# Fitting an antibody to a FeoA-like domain

A surface that mixes hydrophobic side chains, exposed backbone and charged groups asks a binder to cover the greasy parts without leaving the polar ones unpaired. This site on the ferrous iron transporter FeoA-like domain-containing protein from Mucispirillum posed that problem for an antibody Fv. Nothing here was made or tested; all structures and outcomes were computed.

Target sequence: MKLSDAVANNTYIISSLSCDNHSDTLRISALGFIPGSKIKLLQSSPYKICVIGSGKIAISDNMADMINVEK

Starting design: VH: QVQLLESGAVLARPGTSVKISCKASGFNFAGYTLHWVKQRPGQGLEWIGGNFPGYGYTMYDPKFQGRVTITADTSTSTVFMELSSLRSEDTAVYYCARLSRGSFAYWGQGTLVTVSS VL: DIQMTQSPSSLSASVGDRVTITCKASQDIDGFLSWYQQKPEKAPKSLIYYADDLEDGVPSRFSGSGSGTDYTLTISSLQPEDFATYYCLQTWELPYTFGGGTKVEIK

Co-folded model of the target and the binder:
């Protein structure tokens, strides 16, 4: 499923990225969204807040649509 | 159809280097990590390392990090593993595999590297 | 590093037997464990991901269970094609580590 469809207060594993271009892949990866990484979704609305590694990151729904996750 | 096609068997001398390849098709190469797994004759499986071609990010088991270099070429959808300073214990089959859903669901056919004195 | 202790290292069984193979992790891996089957001179084949999810095309006689540190692969009724070596793998944290393998042989 996409991170954009994920439920808050759950932990997921990134399975893959589905980006249309190289610059989006680089930008998302530089924030720590790399396949195999554990993420916790703290908030889904009005914008998504994720814990990845030791950091909290706010992301848009458009960015979340590029990130495939699983439990 | 996901496919991983590895380069052919190699016969090498001790102290030299070998570079083997894994050509990927049937999926977004930049979106997944690709990994190398070692198996010595009659022995178990051992993870060497991996690469995320979308970012150029590389992972290694520390046991291999001094002698192994994993690279990728997105223009040819190919991941490489180079092993230097070859020893007899490097004689093994080397598999490439794609990680997805926390597992290696897709494997190459394996590349036999033989190191003979 | 997470150590994966797989047992037994080998077993002999007959067609129709129930076979159980275990993997014990040196720390909690939260179900990030997969199971593989390997026949001689072939690449490993994925059977189970996330501890208990069956890969597509894998017969239902294969099942996975466990949590925390203790995981089990079960073959409910062994078939002739199931004589192979089986491996577990943890993908919870780097470096990824395999169990030592279990060779299932014909009795």
């Amino acid at each position: 499923m996409k991170l954009s469809d994920a439920v808050a207060n759950n932990t997921y594993i990134i399975s893959s990225l589905s980006c249309d271009n190289h610059s989006d892949t680089l930008r998302i990866s530089a924030l720590g969204f790399i396949p195999g990484s554990k993420i916790k979704l703290l908030q889904s609305s009005p914008y998504k807040i994720c814990v990845i590694g030791s950091g909290k990151i706010a992301i848009s729904d458009n960015m979340a649509d590029m990130i495939n996750v699983e439990k | 159809q996901v496919q991983l096609l590895e380069s052919g068997a190699v016969l090498a001398r001790p102290g030299t280097s070998v570079k083997i390849s894994c050509k990927a098709s049937g999926f977004n190469f930049a979106g997944y990590t690709l990994h190398w797994v070692k198996q010595r004759p009659g022995q178990g499986l051992e993870w060497i390392g991996g690469n995320f071609p979308g970012y150029g990010y590389t992972m290694y088991d520390p046991k291999f990090q001094g002698r192994v270099t994993i690279t990728a070429d997105t223009s040819t959808s190919t991941v490489f593993m180079e092993l230097s300073s070859l020893r007899s214990e490097d004689t093994a089959v080397y598999y490439c595999a794609r990680l997805s859903r926390g597992s290696f669901a897709y494997w190459g056919q394996g590349t036999l590297v033989t190191v003979s004195s | 590093d997470i150590q994966m202790t797989q047992s037994p290292s080998s077993l002999s069984a007959s067609v129709g037997d129930r076979v159980t193979i275990t993997c014990k992790a040196s720390q909690d891996i939260d179900g990030f464990l997969s199971w593989y089957q390997q026949k001689p001179e072939k690449a490993p084949k994925s059977l189970i991901y996330y501890a208990d999810d069956l890969e597509d095309g894998v017969p239902s006689r294969f099942s996975g269970s466990g949590s925390g540190t203790d995981y089990t692969l079960t073959i409910s009724s062994l078939q002739p094609e199931d004589f192979a070596t089986y491996y577990c793998l943890q993908t919870w944290e780097l470096p990824y580590t395999f169990g030592g393998g279990t060779k299932v042989e014909i009795k």

Numbering is sequential along each chain. Binder residues are marked heavy or light, and all others belong to the target. Each mutant was compared with its parent sequence, the best design up to that point.

## Heavy F52V and Y55F

The mutant carrying heavy F52V and Y55F was predicted to bind worse. Heavy Phe52 had rested on the target's Leu17, Ile34 and Pro35, and heavy Tyr55 on Leu26, Ser29, Ala30 and Ile34. Valine may have covered this hydrophobic patch poorly, but the mutant could not be placed reliably, and the lost hydroxyl may also have mattered.

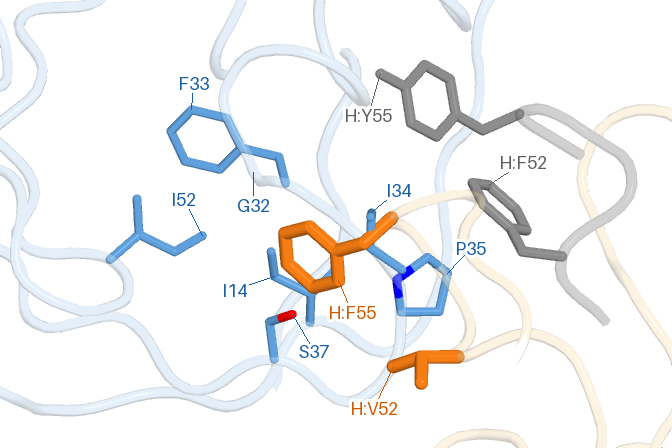
Heavy F52V and Y55F are overlaid on the parent's pose near target Phe33, Ile34 and Pro35, with old side chains gray, new ones orange and target residues blue. Throughout, dashed lines are the polar contacts of just the one model drawn; the discussion ignores those that don't recur across predictions.

## Heavy Y55R and light Y50F

Heavy Y55R with light Y50F underperformed in silico. The new contacts were uncertain, but arginine plausibly suited the patch around target Leu26 less well than a ring. Light Tyr50, which had lain against Glu70, also lost its hydroxyl.

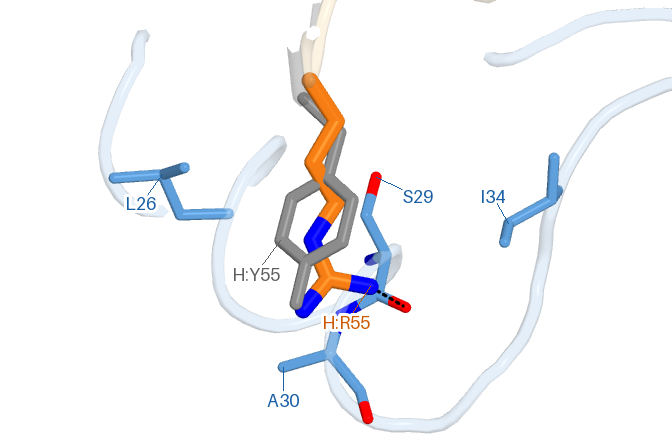
Heavy Y55R is shown with target Leu26, Ser29, Ala30 and Ile34.

## Heavy G31F and light W92Q

The predicted effect of heavy G31F and light W92Q was negative. Heavy Gly31 had formed a backbone-to-backbone hydrogen bond with target Leu17, while light Trp92 had met Lys38 through packing and a backbone hydrogen bond. No dependable pose emerged, leaving crowding near Leu17 and loss of the broad indole as possible causes.

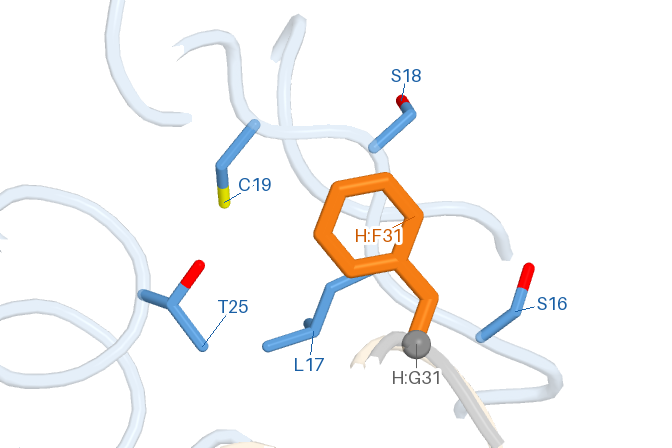
Heavy G31F appears beside target Ser16, Leu17, Ser18 and Cys19.

## Heavy F52I and Y55M

With heavy F52I and Y55M, the antibody was expected to be a much weaker binder. Both rings flanking target Ile34 gave way to nonaromatic hydrophobic side chains. Their placement was unresolved, but the result suggested that this patch needed shape as well as greasiness.

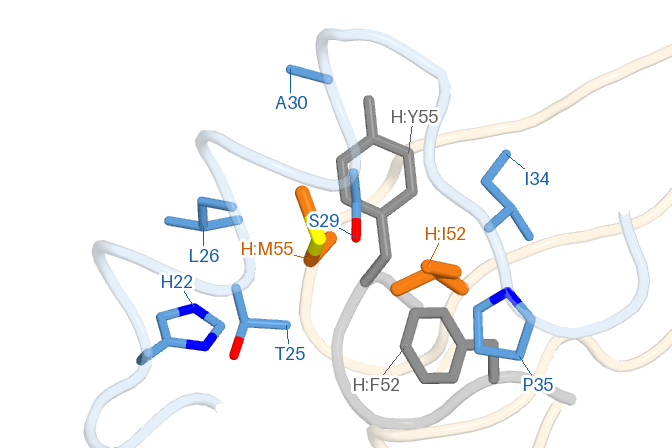
Heavy F52I and Y55M are drawn with target Leu26, Ser29, Ile34 and Pro35.

## Heavy G31Y and light Y50K

Pairing heavy G31Y with light Y50K gave a mutant that was inferior by the score. Lysine could in principle have paired with target Glu70, where the tyrosine had packed, but there was no trustworthy structure to show it. Bulk beside Leu17 was again a possible cost.

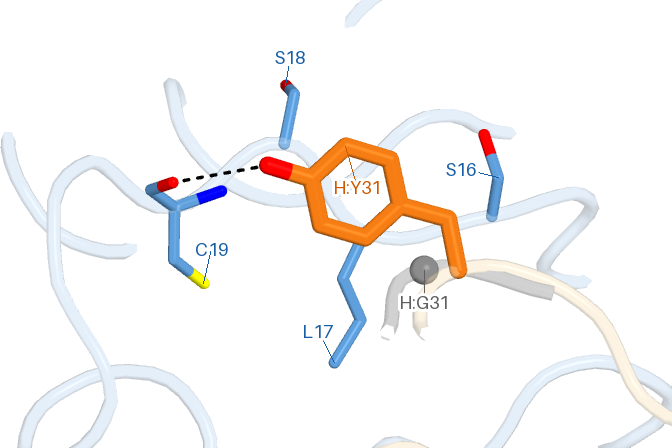
Heavy G31Y is shown near target Ser16, Leu17, Ser18 and Cys19.

## Heavy S100G and light D53R

Heavy S100G together with light D53R was predicted to bind better. Neither original residue had made a steady contact. Heavy Gly100 only grazed target Ser15, but light Arg53 hydrogen-bonded to the backbone of Lys71, and light Tyr50 shifted its packing from Glu70 to Lys71. Replacing an acid with a long, positive side chain probably suited the neighborhood of Glu70. Both mutations entered the parent sequence.

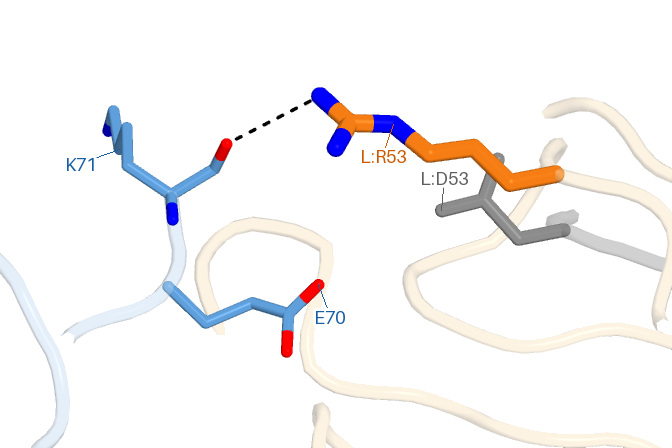
Light D53R appears with target Glu70 and Lys71.

## Heavy F52P and light D30H

Heavy F52P plus light D30H had a strongly negative predicted effect. Light Asp30 had merely brushed target Lys71, whereas heavy Phe52 had covered Leu17, Ile34 and Pro35. Proline removes the ring and constrains the backbone, making it the likelier cause, though the complex could not be modelled with confidence.

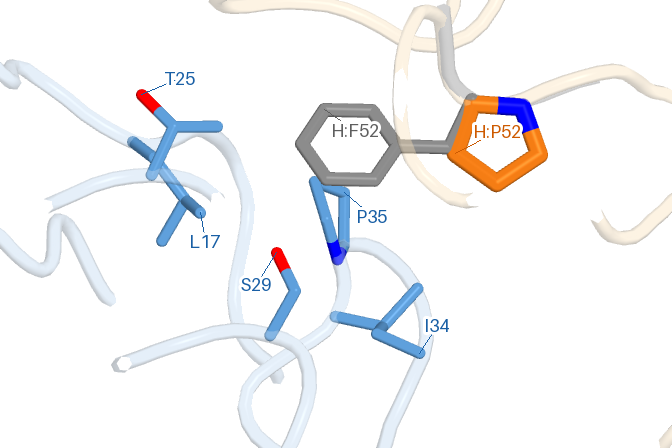
Heavy F52P is overlaid on the parent's pose near target Leu17, Ile34 and Pro35.

## Heavy T33N and light Y50R

The heavy T33N and light Y50R mutant was far inferior by the score. Heavy Thr33 had leaned on target Pro35, and light Tyr50 on Lys71. The more polar replacements may have sacrificed that packing, although their positions remained uncertain.

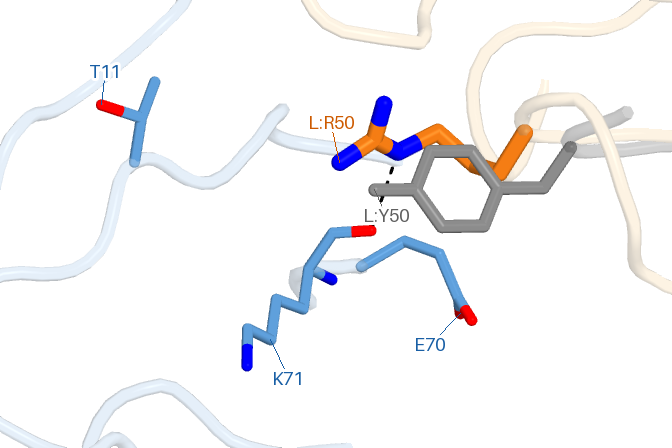
Light Y50R is drawn beside target Thr11, Glu70 and Lys71.

## Heavy L99F, heavy G102T and light Y96R

Combining heavy L99F, heavy G102T and light Y96R produced what was expected to be a much stronger binder. All three positions had previously only skimmed the target. Now heavy Phe99 lay against Ile13 and Gly36, heavy Thr102 packed against Glu70, and light Arg96 hydrogen-bonded to the backbone of Gly36. Extra bulk and reach apparently closed gaps, though no single mutation could be credited. All three were carried forward.

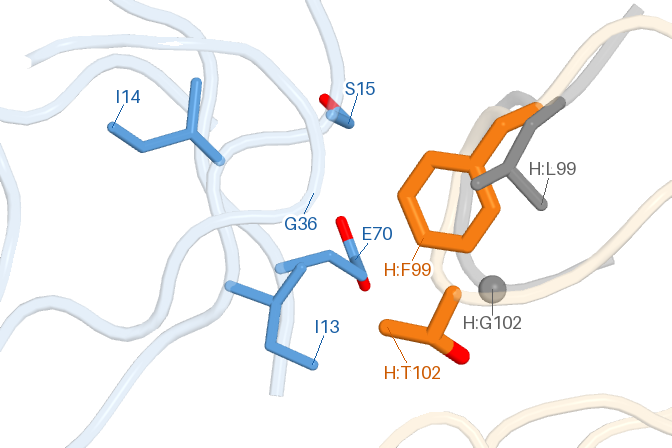
Heavy L99F and G102T are shown with target Ile13, Ser15, Gly36 and Glu70.

## Heavy A30L and light F32N

Heavy A30L with light F32N outperformed the parent sequence in silico. Heavy Ala30 had scarcely reached target Thr25, while leucine settled against His22. Light Asn32 kept the phenylalanine's contact with Ile13 but gave up Tyr12 and Lys71. Elsewhere, heavy Gly54 and heavy Arg101 gained backbone hydrogen bonds to His22 and Ser15 respectively, and heavy Thr102 reached Ile13. The benefit may therefore have come partly from neighboring loops seating better. Both mutations were kept.

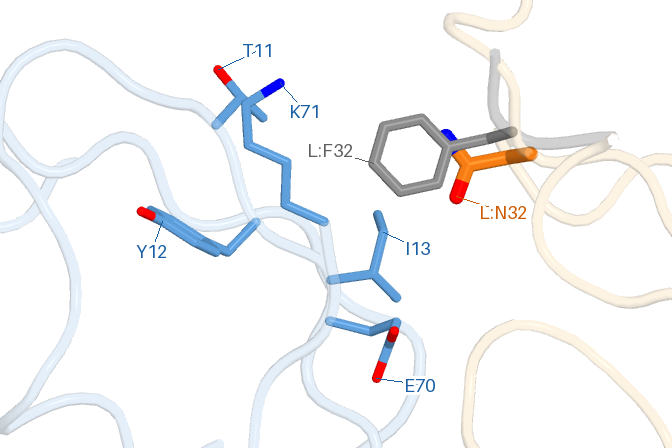
Light F32N appears near target Tyr12, Ile13 and Lys71.

## Heavy L30F, T33G and G100S

Heavy L30F, T33G and G100S were together predicted to bind much worse. They enlarged the side chain against target His22, removed the one against Pro35 and restored the serine near Ser15. Without a reliable pose, the damage could not be assigned among them.

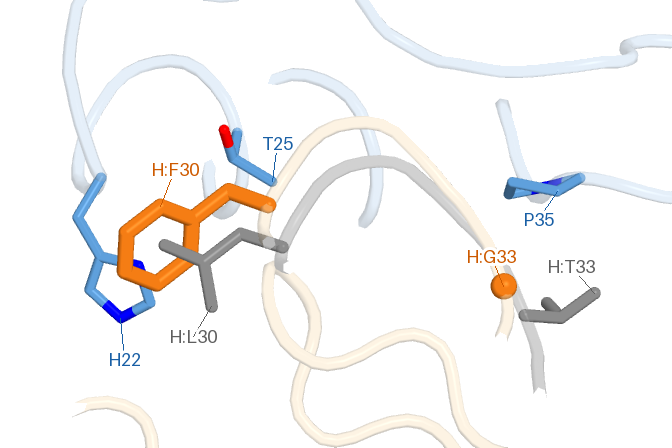
Heavy L30F and T33G are drawn with target His22, Thr25 and Pro35.

## Heavy G31P and light R53Y

For heavy G31P and light R53Y, the predicted effect was sharply negative. Proline lacks an amide hydrogen and restricts the backbone, so it may have disrupted the bond to target Leu17. Light Arg53 had by now added a salt bridge with Glu70 to its Lys71 hydrogen bond, and tyrosine could not supply that charge. The mutant's own contacts were unresolved.

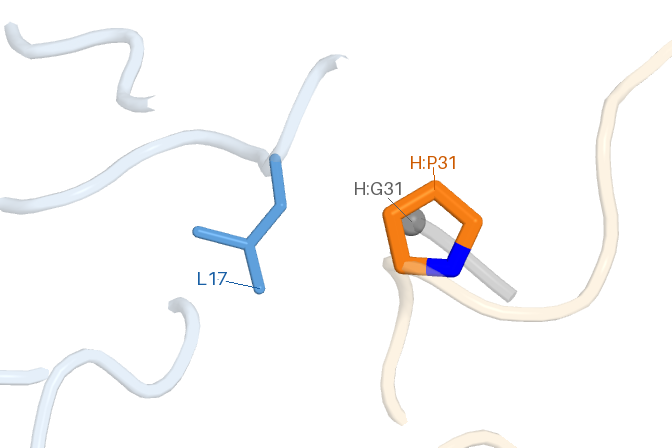
Heavy G31P is shown beside target Leu17.

## Heavy G31Q and light Y49A

The mutant with heavy G31Q and light Y49A greatly underperformed in silico. Heavy Gln31 kept the backbone bond to target Leu17 and added packing against Leu17 and Ser18, while light Ala49 lost a faint contact with Glu70. Heavy Arg101 gained packing on Glu70 but lost its bond to Ser15, heavy Thr102 left Ile13, and light Trp92 lost its bond to Lys38. The framework tyrosine may have supported these loops, or the glutamine may have shifted the fit.

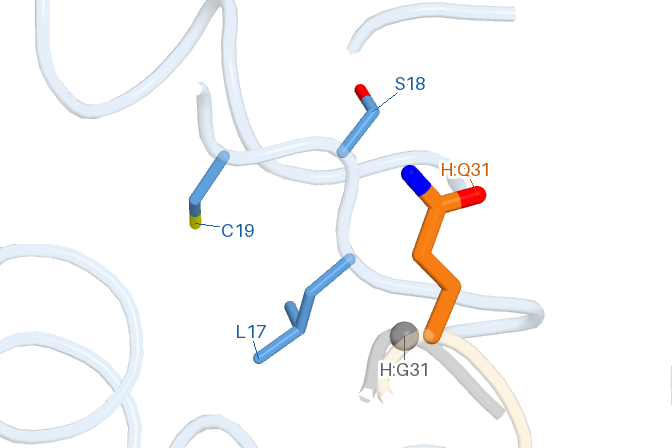
Heavy G31Q appears with target Leu17, Ser18 and Cys19.

## Light N32G and W92P

Light N32G and W92P were expected to make a far weaker binder. Light Gly32 no longer reached target Ile13, and light Pro92 touched only Lys38, where tryptophan had also covered Thr11 and Ile13 and made a backbone hydrogen bond. Heavy Tyr55 left Ile34, and the bonds from heavy Arg101 to Ser15 and light Arg96 to Gly36 disappeared, suggesting widespread loosening.

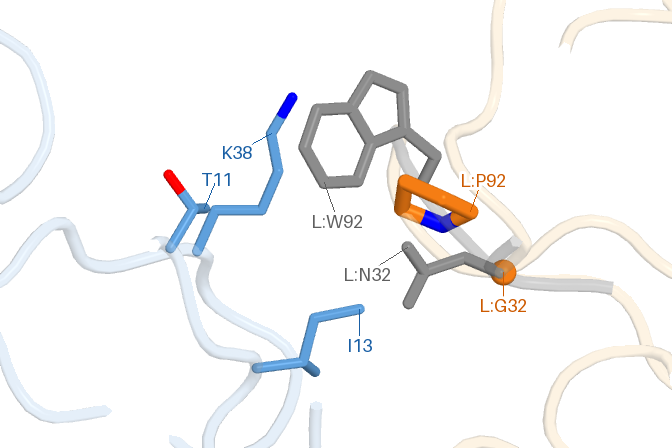
Light N32G and W92P are drawn near target Thr11, Ile13 and Lys38.

## Heavy F52L and light R96G

By the score, heavy F52L with light R96G was greatly inferior. Heavy Leu52 held target Ile34 and Pro35 but missed Leu17 and Thr25, and light Gly96 could not reach Gly36. Backbone bonds to His22 and Ser15 also vanished. Heavy Phe99 gained packing on Pro35, while heavy Asn28 and light Tyr50 bonded to the backbones of Cys19 and Lys71 respectively, apparently without making up the loss.

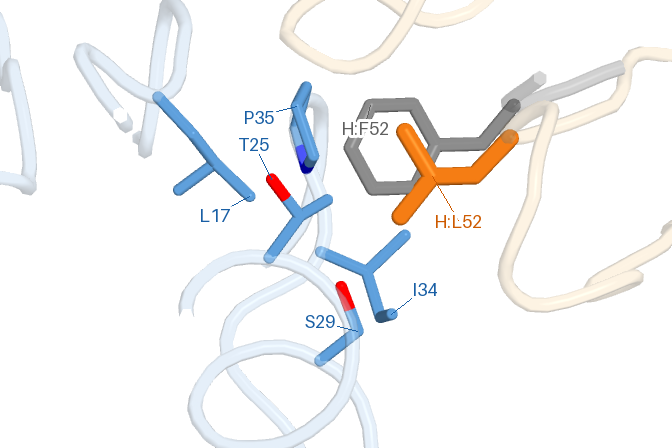
Heavy F52L is shown with target Leu17, Thr25, Ile34 and Pro35.

## Heavy Y32F and light R96S

Heavy Y32F alongside light R96S was predicted to bind worse. Heavy Phe32 rested on target Ser16 as the tyrosine had, but light Ser96 lost the bond to Gly36, and heavy Arg101 lost its bond to Ser15. Shortening the light-chain arginine seemed the likelier cause, though it was not isolated.

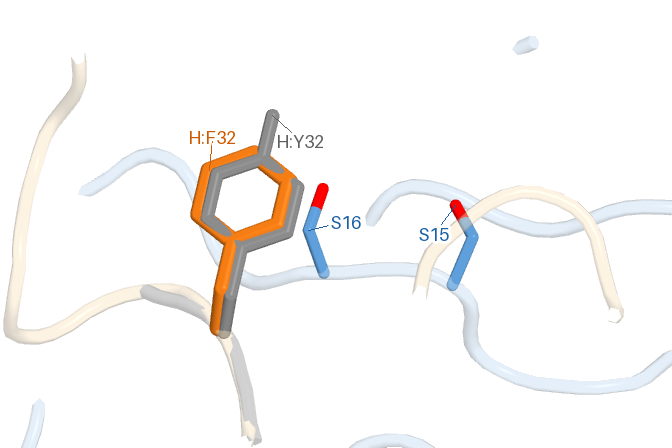
Heavy Y32F appears beside target Ser15 and Ser16.

## The final design

The best design carried heavy A30L, L99F, S100G and G102T with light F32N, D53R and Y96R. It was far superior to the start by the score, and its interface was modelled with confidence.

Final sequence: VH: QVQLLESGAVLARPGTSVKISCKASGFNFLGYTLHWVKQRPGQGLEWIGGNFPGYGYTMYDPKFQGRVTITADTSTSTVFMELSSLRSEDTAVYYCARFGRTSFAYWGQGTLVTVSS VL: DIQMTQSPSSLSASVGDRVTITCKASQDIDGNLSWYQQKPEKAPKSLIYYADRLEDGVPSRFSGSGSGTDYTLTISSLQPEDFATYYCLQTWELPRTFGGGTKVEIK

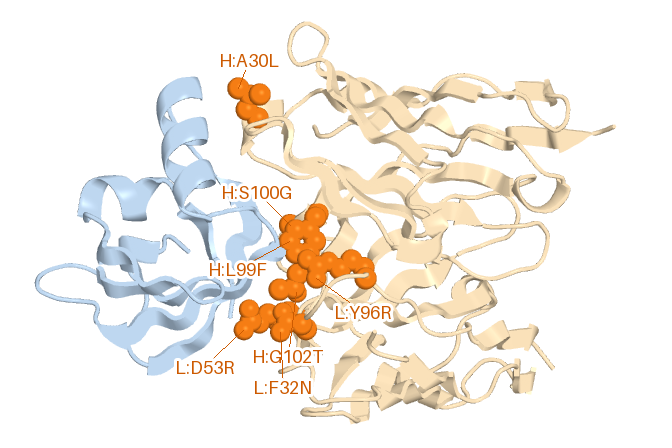
The whole final complex shows the target in pale blue and the binder in pale orange, with side chains that differ from the start as orange spheres.

## What this target wanted

Because mutations always came in groups, preferences at single positions remained inferences. The predictions favored aromatic cover for the hydrophobic surfaces: heavy Phe52, Tyr55 and Tyr57 around target Ile34, and heavy Phe99 and light Trp92 around Ile13. Smaller side chains completed the packing, with heavy Leu30 on His22, heavy Thr33 on Pro35, and heavy Thr102 and light Asn32 on Ile13.

For the polar groups, they favored long hydrogen-bond donors and complementary charges: light Arg96 at the backbone of Gly36, light Arg53 at Glu70 and the backbone of Lys71, and light Glu93 opposite Lys38. They also favored keeping heavy Gly31 paired with the backbone of Leu17.

The changes to avoid, by these predictions, were replacing that glycine, trading the rings at heavy 52, heavy 55 or light 92 for nonaromatic side chains, putting a positive charge at light 50, and removing either of those light-chain arginines. Even light Tyr49, which hardly met the target, appeared best left in place.